# Changes to an antibody Fv against a YHS domain-containing protein

Target, a YHS domain-containing protein from Verrucomicrobiota (possibly a single domain): MKRNTFFRGLAASIASLILASCAATAPGVKPYPSDKCIVTGNKLGSMGPPVTKVYQGQEVKFCCQPCANKFDANPEKYLSKLN

Starting Fv: VH: EVQLVQSGAEVKKPGSSVKVSCKASGGTFINYIFSWVRQAPGQGLEWMGGIWLILDITNYAQKFQGRVTITADESTSTAYMELSSLRSEDTAVYYCARLVISPDEEVDGFVSWGQGTLVTVSS VL: NFMLTQPHSVSESPGKTVTISCTRSSGSIDSNHVYWYQQRPGSAPTTVIYRGSNRPSGVPDRFSGSIDSSSNSASLTISGLKTEDEADYYCQSSDFNNLIRVFGGGTKLTVL

Here is the predicted structure of the unmutated complex.
């Protein structure tokens, strides 16, 4: 009885840490700093689920798959927007 | 407000081609996605194809693949649709429609329509 | 590709409310891709709803759009019907991954 209540309390604390971790990018990867597609400038989510990639340790997000394909053809053209 | 003004009505013979223009005023042209949509007499709206200017991507409905060419000229803010090998069933009103994408404005996703261009194909 | 199915016609009396459905045949309907157009006889279509539920400037607030995920459909609702609302109404969904637009067959609204 008492041990179950104590473990439930710890689980709530762990759940809080898990939620904070789920909101962040993977360790060692720079998070994407914008709510807009790096290629078109469209707001992420406006054209459906965003596409996410990691390029050389940097998270990059796109409004759609054609934008991700355009990035793959010339990544450095678009990465300059992240200064 | 962005306005789309299309070229005038045309009468064509079977086997020929037609090229319809759609001039945009206002906004930033490179941010546009254009669609071409036709409507035969008494029929519904039929998508023919589109061009996404900032990505320089075009795609066509399978029905028109090989007969339709969609282009744009940024210097004149004009989109074009050319339909070749015309047949009598190509008689329709042809519309350009534009989706506004503006990273610098709060309003995006709004679709504007041109006034329509009647193309009549008769022998 | 997918299809969008609309009723061929609907009718209702002035002052009442009408709902026009738009059902997607495959893949999940996404409000960000749903548009509604009004077309009066002899005129170009005009946008009355964009991105599922948004109204362009000049469209009365009695026009509303919604999504029902369980039926995989979108709806256009027009309350306080006026005789000027008598028109053809088209739903349309975009697939920006493939740069495709799909139109429903259209619904003729008669205001009796």
């Amino acid at each position: 009885m008492k041990r179950n209540t104590f473990f439930r309390g710890l689980a709530a604390s762990i759940a809080s840490l898990i939620l904070a971790s789920c909101a962040a990018t993977a360790p060692g990867v720079k998070p994407y700093p914008s709510d807009k597609c790096i290629v078109t400038g469209n707001k992420l989510g406006s054209m459906g689920p965003p596409v996410t990639k990691v390029y050389q340790g940097q998270e990059v997000k796109f409004c759609c798959q054609p934008c991700a394909n355009k990035f793959d053809a010339n990544p450095e053209k678009y990465l300059s927007k992240l200064n | 407000e962005v306005q789309l003004v299309q070229s005038g009505a045309e009468v064509k013979k079977p086997g020929s081609s037609v090229k319809v223009s759609c001039k945009a005023s206002g906004g930033t042209f490179i941010n546009y996605i254009f669609s071409w949509v036709r409507q035969a007499p008494g029929q519904g709206l039929e998508w023919m194809g589109g061009i996404w200017l900032i990505l320089d991507i075009t795609n066509y409905a399978q029905k028109f693949q090989g007969r339709v060419t969609i282009t744009a000229d940024e210097s004149t803010s004009t989109a074009y649709m050319e339909l070749s090998s015309l047949r009598s069933e190509d008689t329709a009103v042809y519309y350009c429609a534009r989706l506004v994408i503006s990273p610098d404005e709060e309003v995006d996703g709004f679709v504007s329509w041109g006034q329509g261009t009647l193309v009549t194909v008769s022998s | 590709n997918f299809m969008l199915t609309q009723p061929h016609s609907v009718s209702e009396s002035p002052g009442k409310t009408v709902t026009i459905s738009c059902t997607r045949s495959s893949g999940s309907i996404d409000s960000n891709h749903v548009y509604w157009y009004q077309q009066r006889p002899g005129s170009a279509p005009t946008t009355v709803i964009y991105r599922g539920s948004n109204r362009p400037s000049g469209v009365p607030d009695r026009f509303s759009g919604s999504i029902d995920s369980s039926s995989n459909s979108a709806s256009l609702t027009i309350s306080g019907l006026k005789t000027e609302d008598e028109a053809d109404y088209y739903c349309q969904s975009s697939d920006f991954n493939n740069l495709i637009r799909v139109f429903g067959g259209g619904t003729k609204l008669t205001v009796l």

Binder residues carry H: or L: for the heavy or light chain, numbered sequentially along each; target residues have no prefix. All structures and binding effects were computed, so they are plausible estimates rather than measurements.

The site comprised loop residues around Thr40 and Asn42, a loop stretch from Gly45 to Pro49, and Cys63 and Cys64 leading into helical Gln65, Pro66, Cys67 and Lys70. Initially, the heavy chain covered Thr40, Asn42, Cys64 and much of the helix. The light chain lay along Gly45 to Gly48 and reached Gln65. Both chains touched Met47.

## 1. H:L55W/L:N97W

H:L55W/L:N97W sent predicted binding far below that of the parent, the best design so far. H:Leu55 in CDR-H2 had nestled against Thr40, Pro66, Cys67 and Lys70, with a backbone hydrogen bond to Lys70. L:Asn97 in CDR-L3 had hydrogen-bonded to the Gln65 backbone. The candidate could not be placed reliably. Crowding by tryptophan was plausible, but neither change could be blamed alone.

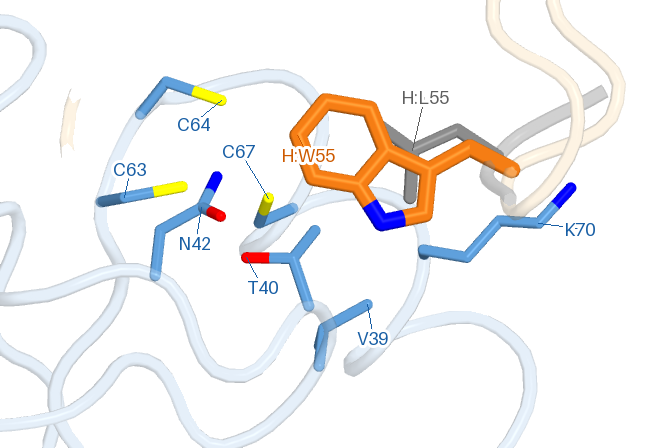
H:L55W is overlaid on the parent's pose near Thr40, Cys67 and Lys70, with the old side chain gray, the new one orange and target residues blue. Dashes in these pictures mark polar contacts in a single prediction; only those that persist from model to model count as bonds in the text.

## 2. H:I57L/L:R101M

After H:I57L/L:R101M, predicted affinity was about the same. In CDR-H2, H:Leu57 rested on Pro66, which isoleucine had only grazed, while position L:101 in CDR-L3 made no lasting contact with either side chain. Elsewhere, L:Asn32 let go of Gly45 and Ser46, and L:His33 lost its hydrogen bond to Met47. The parent was retained.

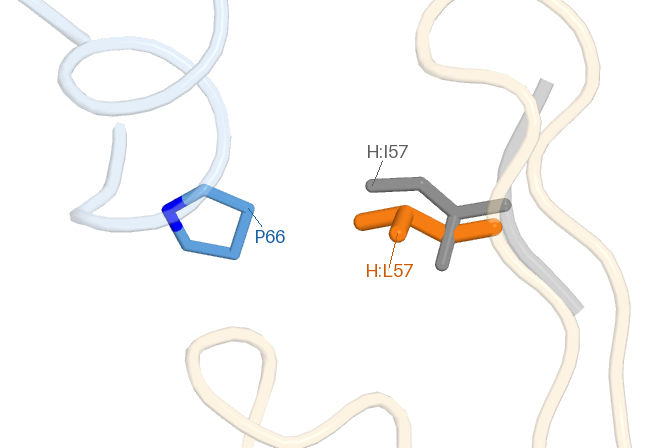
H:I57L is shown beside Pro66.

## 3. H:L55H

Candidate H:L55H gave a large loss in predicted affinity. No dependable pose emerged to compare with leucine's fit between Thr40 and the helix. A polar, flat imidazole probably suited the nonpolar surfaces of Pro66 and Cys67 poorly.

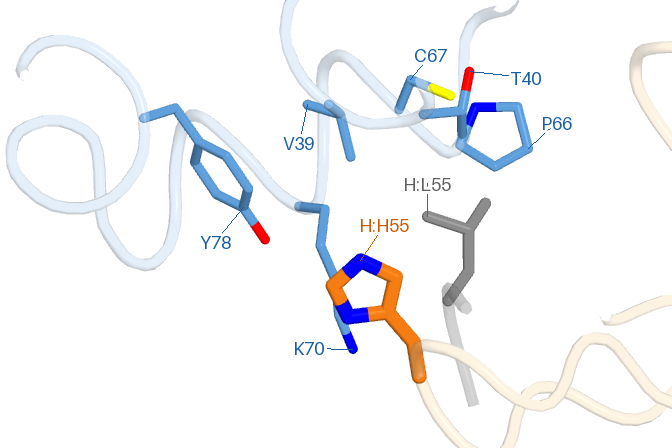
H:L55H is overlaid on the parent's pose near Thr40, Pro66, Cys67 and Lys70.

## 4. H:P103N

With H:P103N in place, modelled binding roughly matched the parent's. Proline and asparagine alike only brushed Lys36 and Gly41, suggesting that this CDR-H3 position did not need proline's rigidity. The change was not kept.

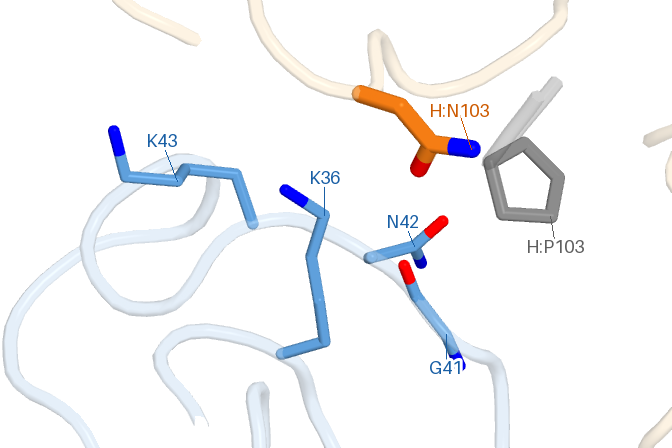
H:P103N is shown near Lys36 and Gly41, with the parent overlaid on the new pose.

## 5. H:W52V/L:H33N

Carrying H:W52V/L:H33N, the binder was expected to underperform the parent. H:Trp52 in CDR-H2 had covered Met47 and Cys64. L:His33 in CDR-L1 had touched Met47 and hydrogen-bonded to the Met47 and Gly48 backbone. The smaller replacements may have left Met47 underpacked, but the pose was uncertain and their effects could not be separated.

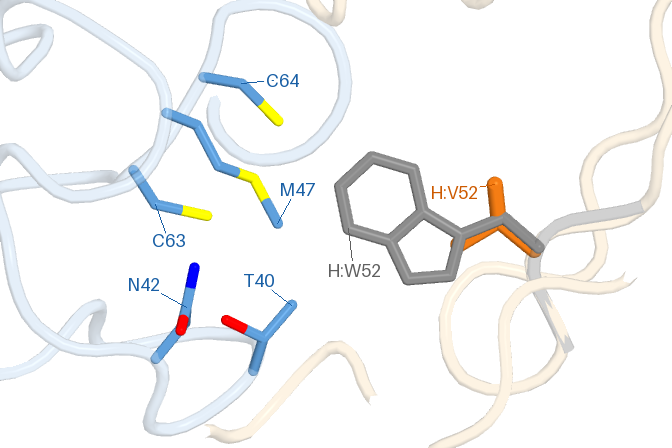
H:W52V is shown near Met47, Cys63 and Cys64.

## 6. L:N32S

L:N32S left predicted binding flat. In CDR-L1, serine gave up asparagine's hydrogen bond to the Gly45 backbone and its contact with Ser46. Neighbouring L:His33 traded its bond to Met47 for bonds to the Gly45 and Ser46 backbone, and L:Asn97 settled against Gln65, perhaps compensating. The parent stayed.

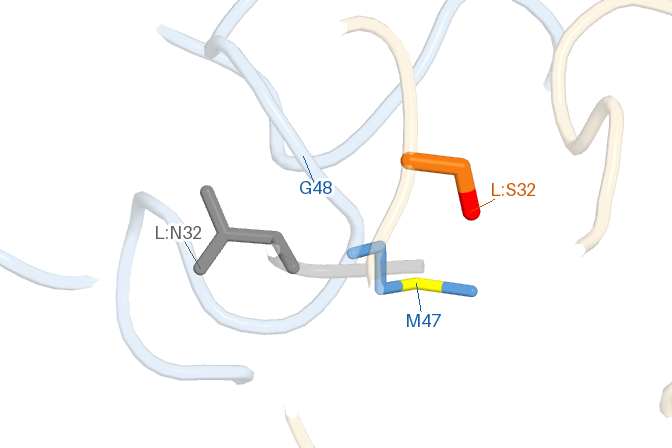
L:N32S is shown near Met47 and Gly48, with the parent overlaid on the new pose.

## 7. H:I101V/H:E106D

After H:I101V/H:E106D, computed affinity was essentially unchanged. In CDR-H3, the smaller H:Val101 still met Asn42 and Met47 and added Ser46, while neither acid at H:106 engaged the target steadily. The same light-chain contacts disappeared as in candidate 2. The pair was not adopted.

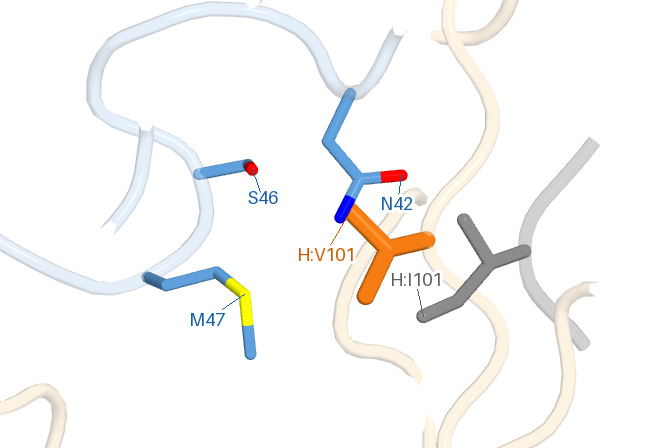
H:I101V is shown with Asn42, Ser46 and Met47.

## 8. H:L55D

Candidate H:L55D produced a steep loss in predicted affinity. Its pose was unresolved, but putting a short, charged side chain where leucine had packed would likely carry a desolvation cost. Any attraction to nearby Lys70 was apparently insufficient.

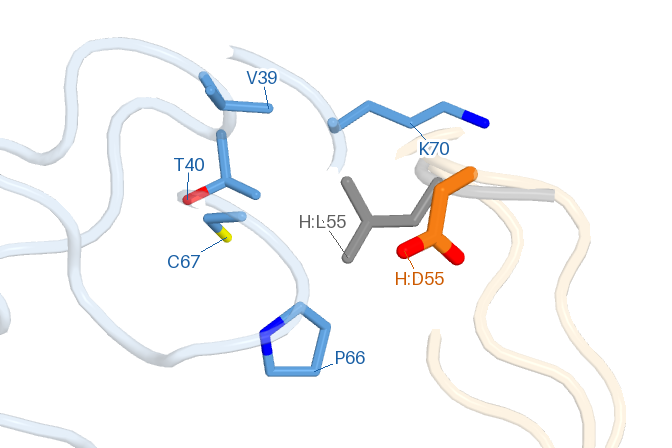
H:L55D is overlaid on the parent's pose near Thr40, Pro66, Cys67 and Lys70.

## 9. L:H33L

With L:H33L in place, predicted binding was much stronger, and this candidate became the parent. Leucine stayed against Met47 but gave up histidine's hydrogen bonds to the Met47 and Gly48 backbone; L:Asn32 also lost contact with Ser46. An aliphatic side chain probably matched the methionine better. The lost bonds may have been worth little, since polar groups must shed water to form them.

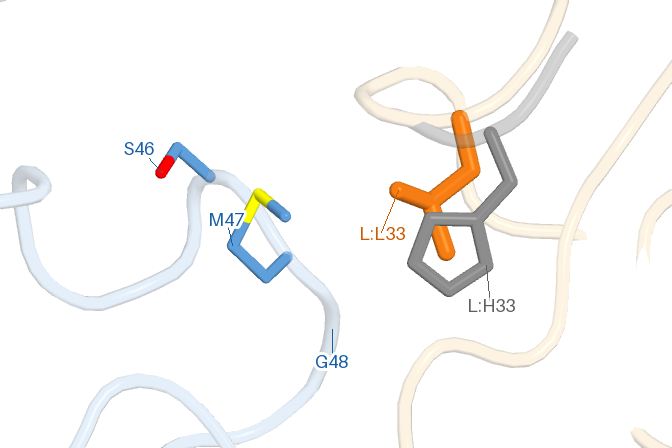
L:H33L is shown with Ser46, Met47 and Gly48.

## 10. L:F96I

Carrying L:F96I, the binder was expected to fall far short of the parent. L:Phe96 in CDR-L3 had pressed against Met47, which isoleucine scarcely reached. The parent's contacts from H:Trp52 to Cys63 and H:Ile57 to Pro66 also went, as did the hydrogen bond from L:Arg51 to the Ser46 backbone, although L:Asn32 regained Ser46. Aromatic rings pair well with methionine sulfur, and this one may also have steadied the wider interface.

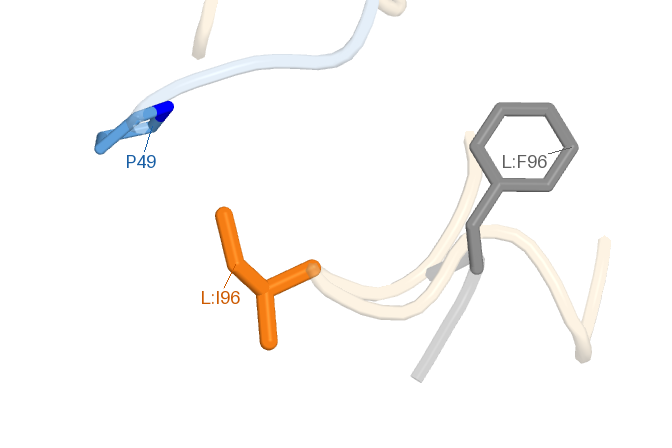
L:F96I is shown near Pro49, with the parent overlaid on the new pose.

## 11. H:I101V/H:S102G

H:I101V/H:S102G raised predicted binding, and both changes joined L:H33L in the new parent. H:Val101 preserved the packing against Asn42 and Met47. H:Gly102 formed a backbone hydrogen bond to Asn42, where serine had made no stable contact. Meanwhile, H:Trp52 lost Cys63 and H:Ile54 lost Thr40.

Glycine's flexibility may have let CDR-H3 approach Asn42. Valine had brought no evident gain in candidate 7, but the parent and accompanying change differed there, so glycine could not take sole credit.

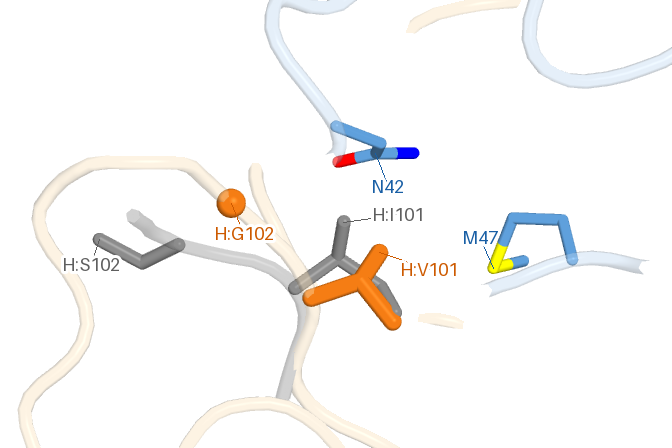
H:I101V/H:S102G is shown with Asn42 and Met47.

## 12. L:L33Y

After L:L33Y, predicted affinity was far lower. Where leucine had touched only Met47, tyrosine spread over Ser46, Met47 and Gly48 and hydrogen-bonded to the Gly45 backbone. The pose shifted: H:Ile54 regained Thr40, but H:Ile57 left Pro66, and L:Asn32 and L:Arg51 lost their bonds to Gly45 and Ser46. The larger ring seemed to make its contacts at the expense of the overall fit.

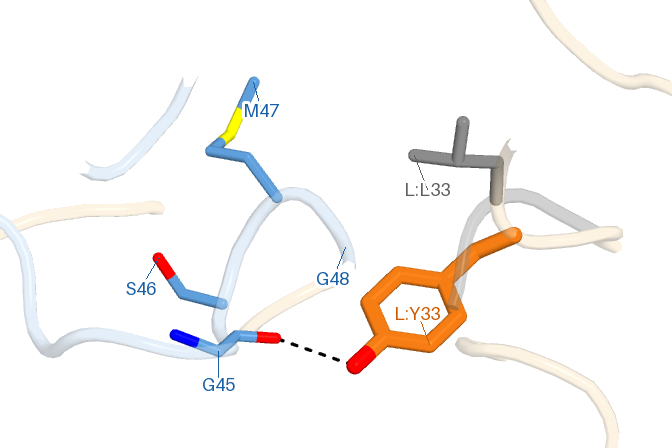
L:L33Y is shown along Gly45 to Gly48, with the parent overlaid on the new pose.

## 13. H:W52M/H:E105D

Candidate H:W52M/H:E105D showed a loss in predicted affinity. H:Met52 kept tryptophan's contact with Met47 but not Cys64, while H:Ile54 regained Thr40. Position H:105 in CDR-H3 had no persistent partner before or after. Losing the broad indole was the likelier cause, though it was not tested alone.

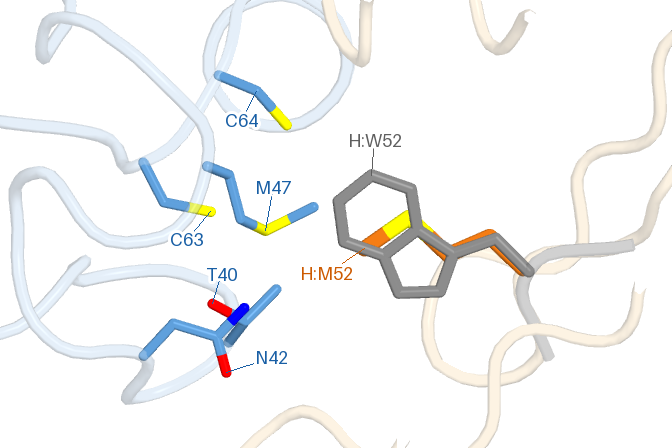
H:W52M is shown near Met47, Cys63 and Cys64.

## 14. H:I30K

With H:I30K in place, computed binding was about equal to the parent's. Neither residue at this CDR-H1 position held on to the target, which probably explained the tolerance for a charge. The change was not kept.

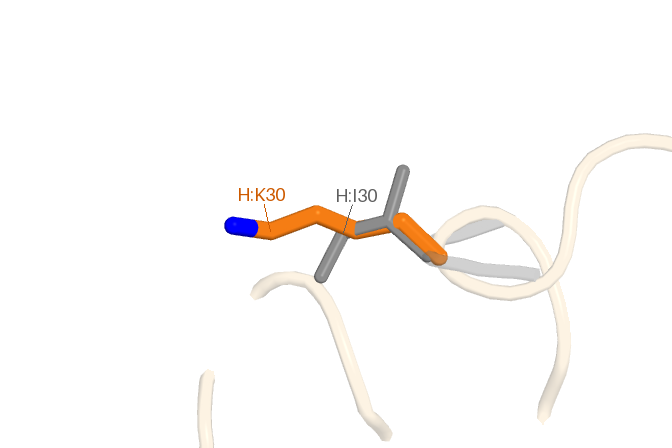
H:I30K is shown with no target residue close enough to draw.

## 15. H:V107K

Carrying H:V107K, the binder was expected to track the parent closely. Lysine, like valine, found no regular partner on the target from this part of CDR-H3. The parent was retained.

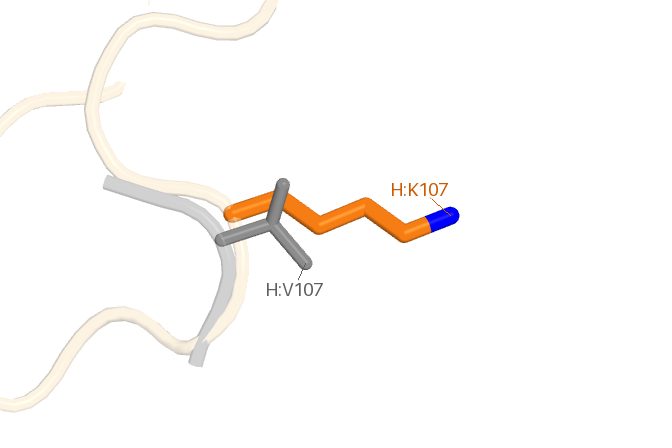
H:V107K is shown with no target residue in drawing range.

## 16. H:L55Y

H:L55Y drove predicted binding sharply down, and no trustworthy pose was found. Tyrosine may have been too large for leucine's niche between Thr40 and the helix. Alongside histidine, aspartate and the paired tryptophan change, it suggested that both shape and nonpolar character mattered there.

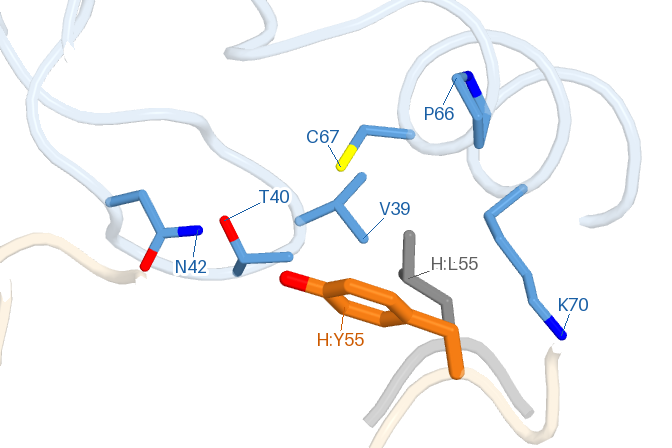
H:L55Y is overlaid on the parent's pose near Thr40, Pro66, Cys67 and Lys70.

## Final design and the target's preferences

Candidate 11, carrying L:H33L/H:I101V/H:S102G, was best overall. It was predicted to bind far better than the starting Fv, with moderate confidence in the modelled interface.

Final Fv: VH: EVQLVQSGAEVKKPGSSVKVSCKASGGTFINYIFSWVRQAPGQGLEWMGGIWLILDITNYAQKFQGRVTITADESTSTAYMELSSLRSEDTAVYYCARLVVGPDEEVDGFVSWGQGTLVTVSS VL: NFMLTQPHSVSESPGKTVTISCTRSSGSIDSNLVYWYQQRPGSAPTTVIYRGSNRPSGVPDRFSGSIDSSSNSASLTISGLKTEDEADYYCQSSDFNNLIRVFGGGTKLTVL

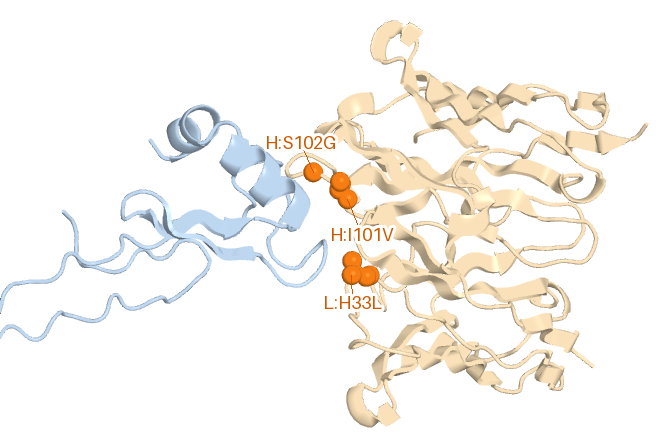
The final complex is shown with the target pale blue, the binder pale orange and side chains changed from the start as orange spheres.

The predictions favored a nonpolar enclosure for Met47: leucine at L:33, aromatic phenylalanine at L:96, a branched aliphatic residue at H:101 and probably tryptophan at H:52, which also reached Cys64. They favored leucine at H:55 between Thr40 and the helix, and glycine at H:102, paired with H:Val101, for a backbone bond to Asn42. Around this core, H:Ile57 met Pro66, H:Pro103 met Gly41, and L:Asn32, L:Arg51 and L:Asn97 hydrogen-bonded to the target backbone.

Changes away from the interface made little predicted difference. The predictions argued against rings or an acid at H:55, polar rings at L:33 even when they added hydrogen bonds, and trimming the aromatic side chains around Met47.